We started with a minibinder of 64 residues, modeled with two helices lying against an Aeromicrobium protein that contains an RNA polymerase sigma factor 70 region 4 type 2 domain.

The target sequence: MNSTSEQHLQVLDLHGADLHAVASVLTTDPELAEQLVVVAVRTSLPDDDLGRLSGTVVRAWLDGHPEQLETIVPAAPTPLSRLHELPVHQRASLALCRFGGHTYRQAADLLELPAASVADLLTTSLRALHAAPPADGGVTTQAV

The starting binder: SKEELRELADDLNEIQFDLFAEFKKEMKEGTLSKREQYELYILFKIYKGAIEDVEEKIEELENQ

In silico complex, binder last:
Amino acid sequence: MNSTSEQHLQVLDLHGADLHAVASVLTTDPELAEQLVVVAVRTSLPDDDLGRLSGTVVRAWLDGHPEQLETIVPAAPTPLSRLHELPVHQRASLALCRFGGHTYRQAADLLELPAASVADLLTTSLRALHAAPPADGGVTTQAV
Amino acid sequence: SKEELRELADDLNEIQFDLFAEFKKEMKEGTLSKREQYELYILFKIYKGAIEDVEEKIEELENQ
């Protein structure tokens, strides 16, 4: 059974940074992000690549019903705050494609969505990340 | 439209440039927590990937 612990350490060495990046796209909660990575590592098989591991992170997060948790008070603004305001499937698509080693078609297969829907989610996510927060009658309310 | 995608790509490039400049400055001054440094790196990578996707889509439209 010591080989299982060595296997988990090797997975963390090879993929830990990418898996943590995937989890950080999904959630503001650093403890939840670590738990998701731990779940993926502890359930990993020796031949699992980044795509399978990142898929485990995303599925574990989605199974936790994050939309219900996100109705709780959001954290103070951080560099990723705007990203964490995106809907859950937009964050999942971004995480898989940018850090999880997926093409948008591979992410679509994992999320069980049509590829065109994932492409639309990625495009919508780009526009949302680009848009400034709306100003409430400030100086430049029409400039976006 | 292709014009909207070019404008988006230009805006994303400007944002990424500003993020990279801010990150480099703040790393040298030590004013960021390790968590903040990590989050800025994540955000930088997202904008870079987004720019590449937009440019690829523009190229596809030009080849139709």
């Amino acid at each position: 059974m010591n080989s299982t612990s060595e296997q988990h350490l090797q997975v963390l060495d090879l993929h830990g940074a990418d898996l943590h990046a995937v989890a950080s796209v999904l959630t503001t909660d650093p403890e939840l992000a670590e738990q998701l990575v731990v779940v993926a590592v502890r359930t990993s098989l020796p031949d699992d690549d980044l795509g399978r591991l990142s898929g485990t992170v995303v599925r574990a997060w989605l199974d936790g019903h994050p939309e219900q948790l996100e109705t709780i008070v959001p954290a103070a603004p951080t560099p990723l705050s705007r990203l964490h305001e995106l809907p859950v499937h937009q964050r999942a698509s971004l995480a898989l494609c940018r850090f999880g080693g997926h093409t948008y078609r591979q992410a679509a297969d994992l999320l069980e969505l049509p590829a065109a829907s994932v492409a639309d989610l990625l495009t919508t996510s780009l526009r949302a990340l680009h848009a400034a927060p709306p100003a409430d009658g400030g100086v430049t309310t029409q400039a976006v | 439209s292709k014009e909207e995608l070019r404008e988006l790509a230009d805006d994303l490039n400007e944002i990424q440039f500003d993020l990279f400049a801010e990150f480099k400055k703040e790393m040298k001054e030590g004013t960021l927590s390790k968590r903040e440094q990590y989050e800025l790196y994540i955000l930088f990578k997202i904008y870079k990937g987004a720019i590449e996707d937009v440019e690829e889509k523009i190229e596809e439209l030009e080849n139709q």

The binder's second helix made most of the contacts. Its Glu39 hydrogen-bonded to target Thr78, its Ile42 and Ile46 rested on target Phe99, and its Asp53 formed a salt bridge with target Arg98. From the first helix, Leu8, Asp11 and Ile15 gathered around target His130. All structures here were modeled, and all effects on binding were estimates that no experiment had tested.

The starting design was our first reference, the design each candidate was built from and compared with. The opening candidate combined Y47Q, G49Q, D53Y and K57L. Binder Tyr47 had hydrogen-bonded to the backbone of target Leu129, Gly49 had grazed target Arg98 beside the Asp53 salt bridge, and Lys57 had brushed target Thr123. With these edits installed, the binder was predicted to be inferior. It could not be placed reliably on the target. Losing the salt bridge may have mattered, but no single edit could be blamed.

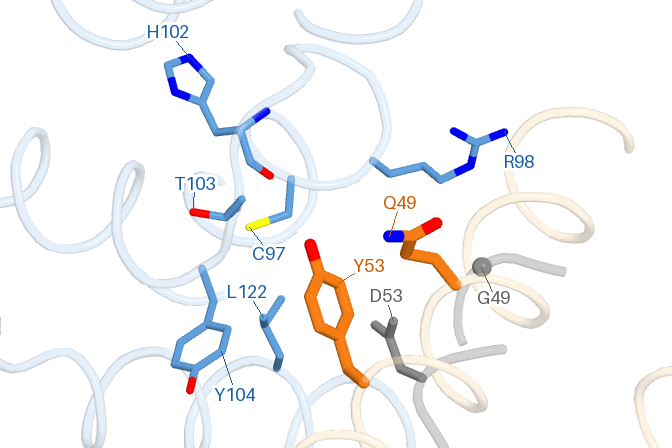
D53Y and G49Q near target Arg98, Tyr104 and Leu122, with old side chains in gray, new ones in orange and target residues in blue. Only one of the repeated predictions is pictured each time, with dashes for its possible hydrogen bonds; the text goes by what most predictions agree on, which may be fewer bonds.

Next came D11E, on the binder's first helix, where Asp11 had leaned on target His130. For the binder carrying this edit, the computed association was strongly favored over the reference. Glu11 lay against target Arg127 and formed a salt bridge with it, probably because one extra methylene brought the carboxylate within reach. Binder Leu8 also gained contact with target Thr124, and binder Ala50 and Val54 with target Thr123. This became the reference.

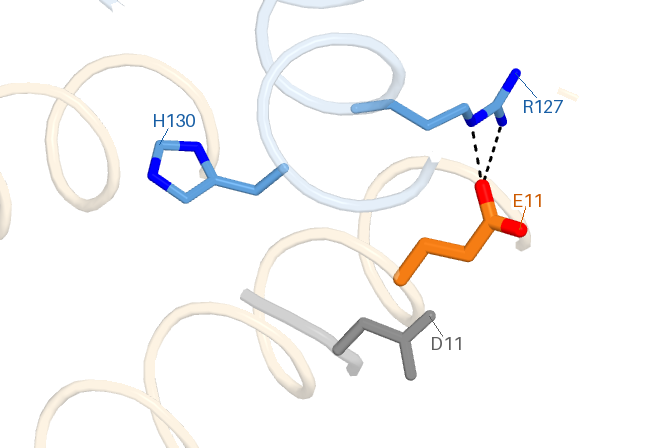
D11E beside target Arg127 and His130.

Another candidate carried E7V, I15V, R35N and E36L. On the binder, Glu7 and Arg35 had just reached target Arg127 and Ser24, respectively, while Ile15 had sat against target His130 and Glu36 against target Pro79. Together the edits sharply reduced predicted binding. No dependable arrangement emerged. Trimming Ile15 and removing three charges could each have contributed.

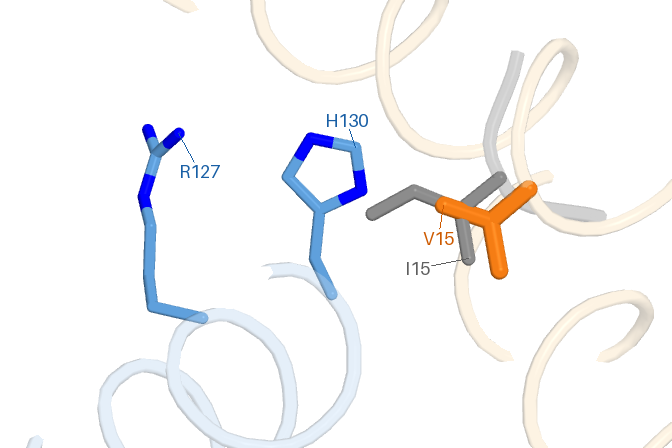
I15V beside target Arg127 and His130.

V54I added one carbon to a second-helix valine that had rested on target Thr123. For binding to the target, it was predicted to be highly detrimental. Ile54 kept no stable target contact, and binder Glu11 traded its salt bridge with target Arg127 for a hydrogen bond to target His130. The extra bulk may have altered how the two helices sat together.

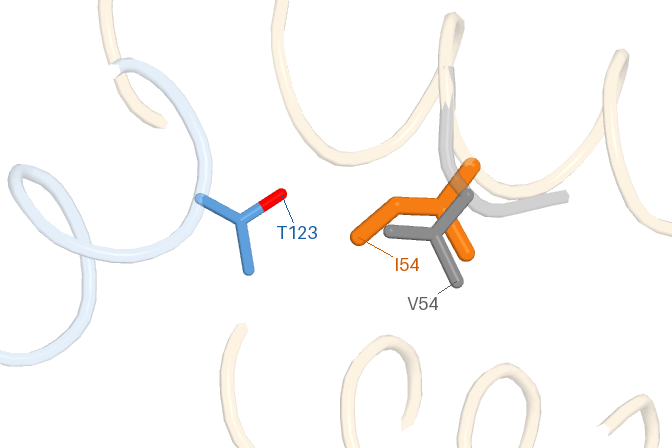
V54I beside target Thr123.

E39Q replaced an acid with an amide. Binder Glu39 had lain along target Pro79 and Leu80, hydrogen-bonding to Thr78 and the Leu80 backbone. Against the reference, E39Q likely lost on binding, and by a wide computed margin. Gln39 kept the packing but neither hydrogen bond, and the binder shifted. A carboxylate, with two oxygens able to accept hydrogen bonds, apparently suited this junction of loop and helix much better.

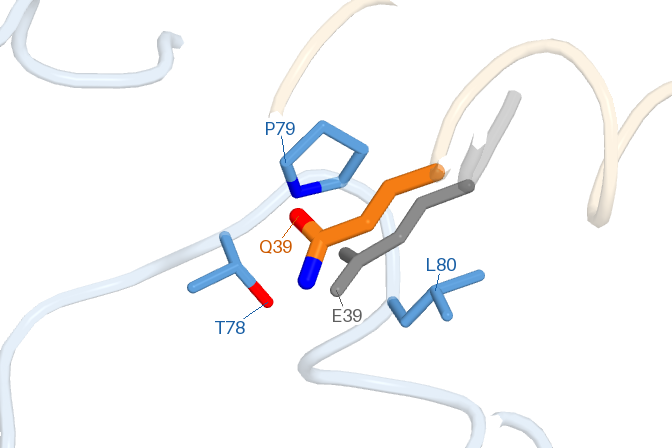
E39Q with target Thr78, Pro79 and Leu80.

L12M changed a first-helix leucine that had only skimmed target Thr123, Leu126 and Arg127. With L12M installed, the binder was expected to prove far inferior, and its position on the target was uncertain. Such light contacts did not explain so large a change, though the branched leucine may have helped support the binder's own fold.

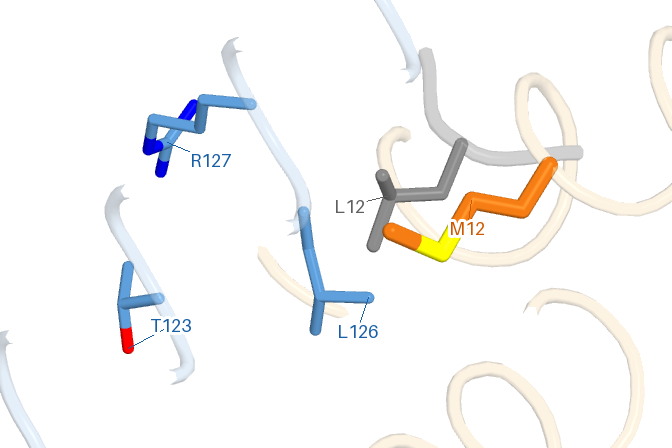
L12M near target Thr123, Leu126 and Arg127.

Then Y38T, L40V, G49E and A50H arrived together on the second helix. Tyr38 had hydrogen-bonded to the backbone of target Ala21, Leu40 had touched target Pro79, Gly49 had grazed target Arg98, and Ala50 had met target Thr123. For this binder, the modeled association was heavily disfavored relative to the reference. There was no trustworthy complex to inspect. Enlarging two small residues facing the target might have caused crowding, but the shortened side chains were suspects too.

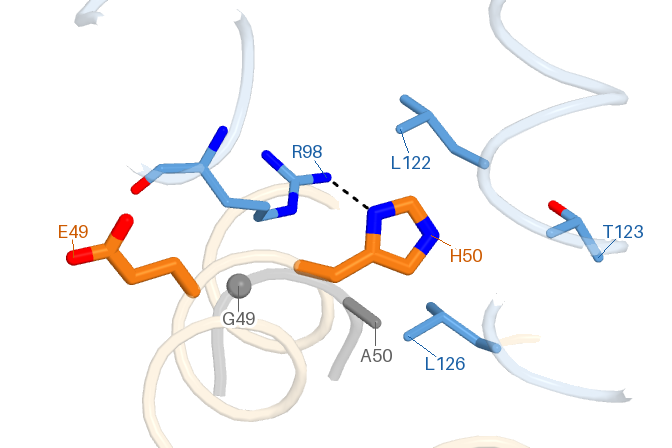
A50H and G49E near target Arg98, Thr123 and Leu126.

E11A cut back the binder glutamate that had paired with target Arg127. In this binder, the edit greatly reduced predicted binding. Ala11 touched target His130 instead, the binder moved, and its Ile46 lost contact with target Arg98 and Leu126. Since aspartate offered the charge without the length, and alanine neither, the position seemed to need both.

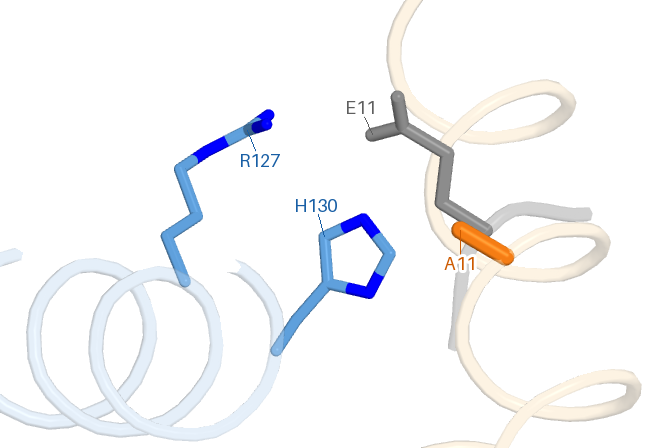
E11A beside target Arg127 and His130.

The following candidate combined L8Q, I42F, Y47Q and V54S. Binder Leu8 had contacted target Thr123, Thr124 and Arg127, and Ile42 had nestled against target Leu80 and Phe99. Binder Tyr47 had hydrogen-bonded to target His130 and the Leu126 backbone, and Val54 had met target Thr123. For binding, the set was computed to be severely detrimental. No convincing placement was found. Three replacements removed nonpolar surface and the fourth added bulk, so several causes were plausible.

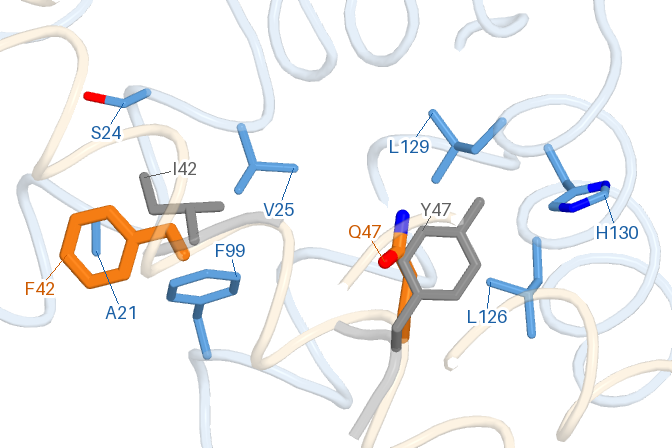
I42F and Y47Q among target Ala21, Phe99, Leu126 and His130.

R35E, I42L, I46Y and D53P all fell on the second helix. Arg35 had brushed target Ser24, Ile42 had touched target Leu80 and Phe99, Ile46 had fitted among target Arg98, Phe99 and Leu126, and Asp53 had paired with that same arginine. Against the reference, this candidate was predicted to lose heavily. Its binding geometry remained unresolved. Proline removed the salt-bridging acid and tends to break helices, and tyrosine may have been too large at position 46, but neither effect was isolated.

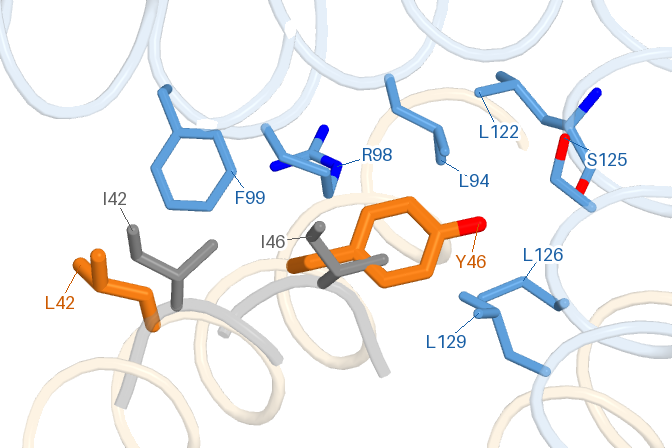
I46Y and I42L among target Leu94, Arg98, Phe99 and Leu126.

E4F put an aromatic ring near the start of the first helix, where Glu4 had made glancing contact with target Arg127. With E4F installed, the binder was predicted to be much poorer. Phe4 found no lasting partner, and binder Leu8 and Glu11 both stopped packing against target Arg127. Perhaps the negative charge of Glu4 had helped position that arginine from a distance.

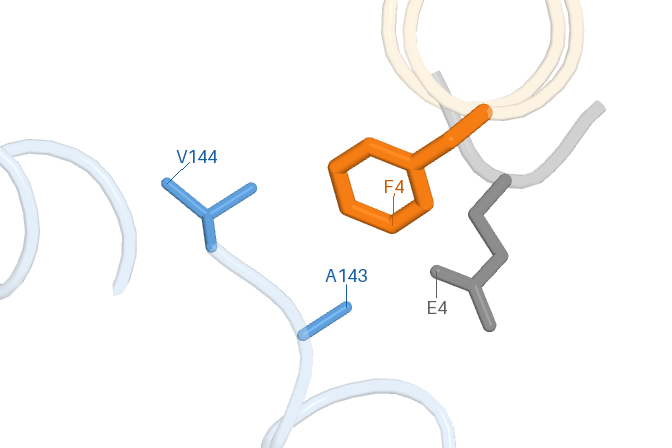
E4F with target Ala143 and Val144.

L40Y put an aromatic ring on the second helix, where Leu40 had rested on target Pro79. For the binder carrying L40Y, the computed association was favored over the reference. Tyr40 stayed on the proline, and binder Leu43 now joined it there. Aromatic faces often pack well against proline rings, which could explain the gain. This candidate, with D11E and L40Y, became the reference.

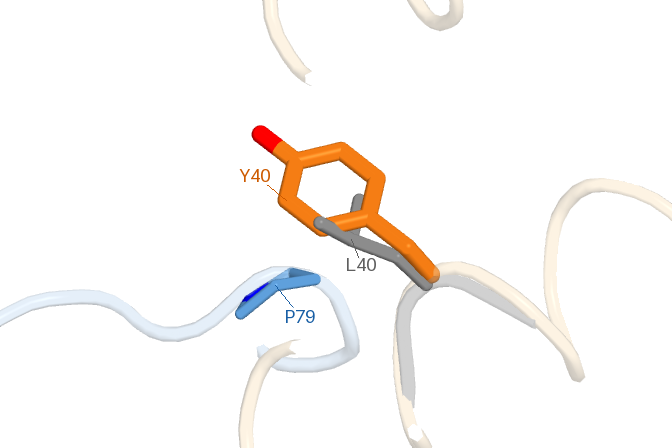
L40Y beside target Pro79.

L8V shortened the first-helix leucine that had lain against target Thr124 and Arg127. In this binder, it markedly reduced predicted binding. Val8 touched target Thr123 instead. Binder Asp53 gained a hydrogen bond to target Tyr104, but binder Tyr47 lost its hold on target His130, and binder Ala50 left target Thr123. In this sequence context, the smaller side chain seemed to let the interface settle differently.

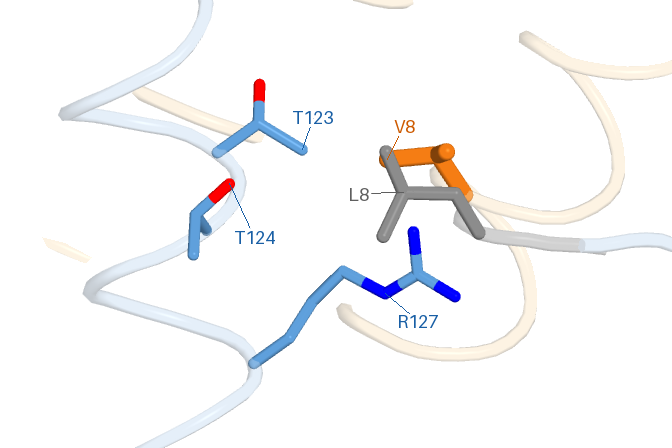
L8V near target Thr123, Thr124 and Arg127.

Next were L8S, L12V, L43R and A50E. Binder Leu8 had contacted target Thr124 and Arg127, Leu12 had met target Leu126, Leu43 had covered target Pro79 and Leu80, and Ala50 had faced target Thr123. For binding to the target, the combination was expected to be very detrimental. It gave no reliable bound structure. Putting charges into close-packed positions was a plausible cost, although shrinking both first-helix leucines could also have hurt.

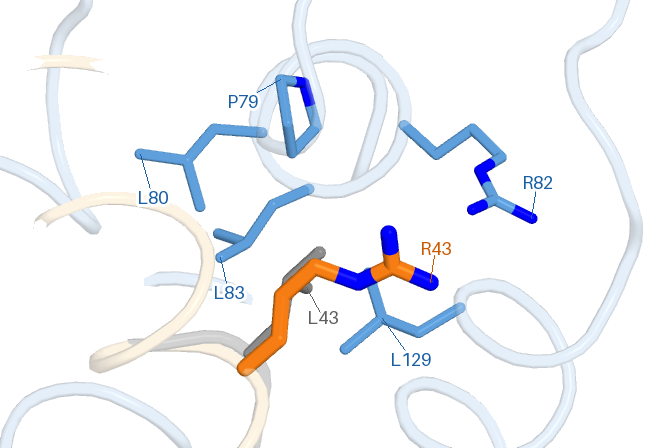
L43R among target Pro79, Leu80, Arg82 and Leu83.

A50K replaced the binder's small methyl group against target Thr123 with a long, positively charged chain. Against the reference, it was predicted to lose by a large margin. Lys50 hydrogen-bonded to target Tyr104 and Thr123 and touched target Leu126. However, binder Leu8 came away from target Arg127, and binder Tyr47 from target His130. Making room for lysine apparently cost more than its new bonds returned.

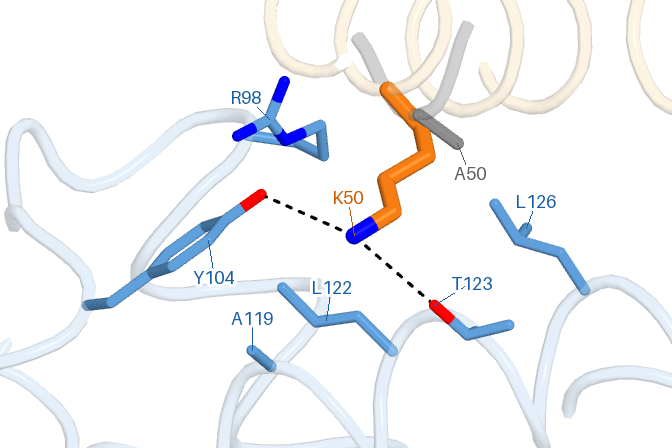
A50K among target Arg98, Tyr104, Thr123 and Leu126.

Another candidate combined S1G, L8V, V54T and K57R. Binder Ser1 and Lys57 had held no consistent target contact, while Leu8 had rested on target Thr124 and Arg127, and Val54 on target Thr123. With these edits installed, the binder was predicted to be superior, and it became the reference. Gly1 made no regular contact and Thr54 only grazed target Thr123, but Arg57 hydrogen-bonded to that threonine. Val8 kept the leucine's partners, and binder Leu12 gained target Arg127. Because L8V alone had fared badly, its companions evidently changed the context. The new hydrogen bond was one possible reason, but K57R was never tested alone.

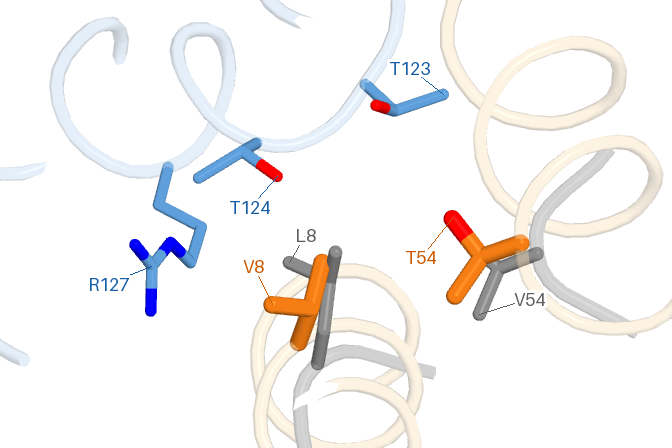
L8V and V54T near target Thr123, Thr124 and Arg127.

Y40I exchanged the binder's ring on target Pro79 for a branched aliphatic chain. For the binder carrying it, the modeled association was disfavored relative to the reference. Ile40 still touched the proline. With both leucine and isoleucine trailing tyrosine, the broad, flat ring seemed to offer something that simple contact did not.

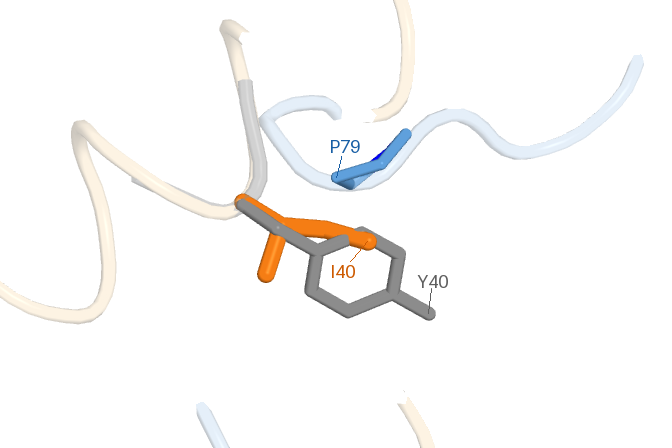
Y40I beside target Pro79.

The best design overall therefore carried S1G, L8V, D11E, L40Y, V54T and K57R. Its interface was modeled with confidence, and it was predicted to bind far better than the start.

The final binder: GKEELREVADELNEIQFDLFAEFKKEMKEGTLSKREQYEYYILFKIYKGAIEDTEERIEELENQ

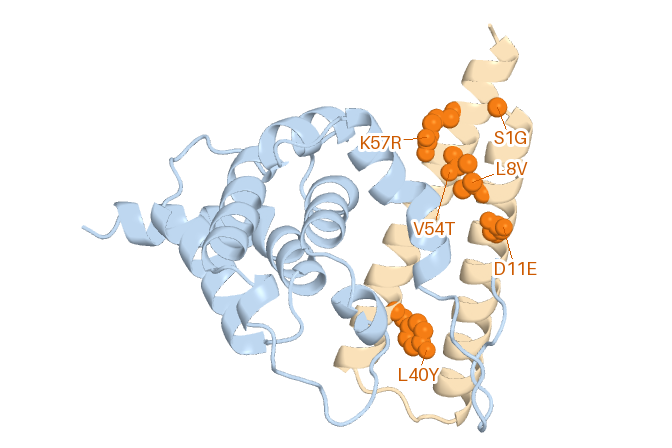
The whole final complex, with the target in pale blue, the binder in pale orange and side chains that differ from the start as orange spheres.

So what did this target want from a binder? The predictions most clearly favored a glutamate at binder position 11, long enough to pair with target Arg127, and another at 39 to accept hydrogen bonds from target Thr78 and the Leu80 backbone. They also favored tyrosine at 40 against target Pro79, and a small residue at 50 against target Thr123.

Between those points, the favored design kept Ile42, Leu43, Ile46 and Tyr47 over the nonpolar surface formed by target Leu80, Phe99 and Leu126. Its Asp53 paired with target Arg98, and its Arg57 reached target Thr123. Those binder positions were only changed in groups, so their individual needs were less certain.

The predictions argued against neutralizing either key glutamate, putting a long charged chain at binder position 50, or trading binder Glu4 for phenylalanine. They also counseled care with conservative edits at binder positions 8, 12 and 54, where small changes brought large computed losses, and where one edit that lost alone still belonged to the best combination.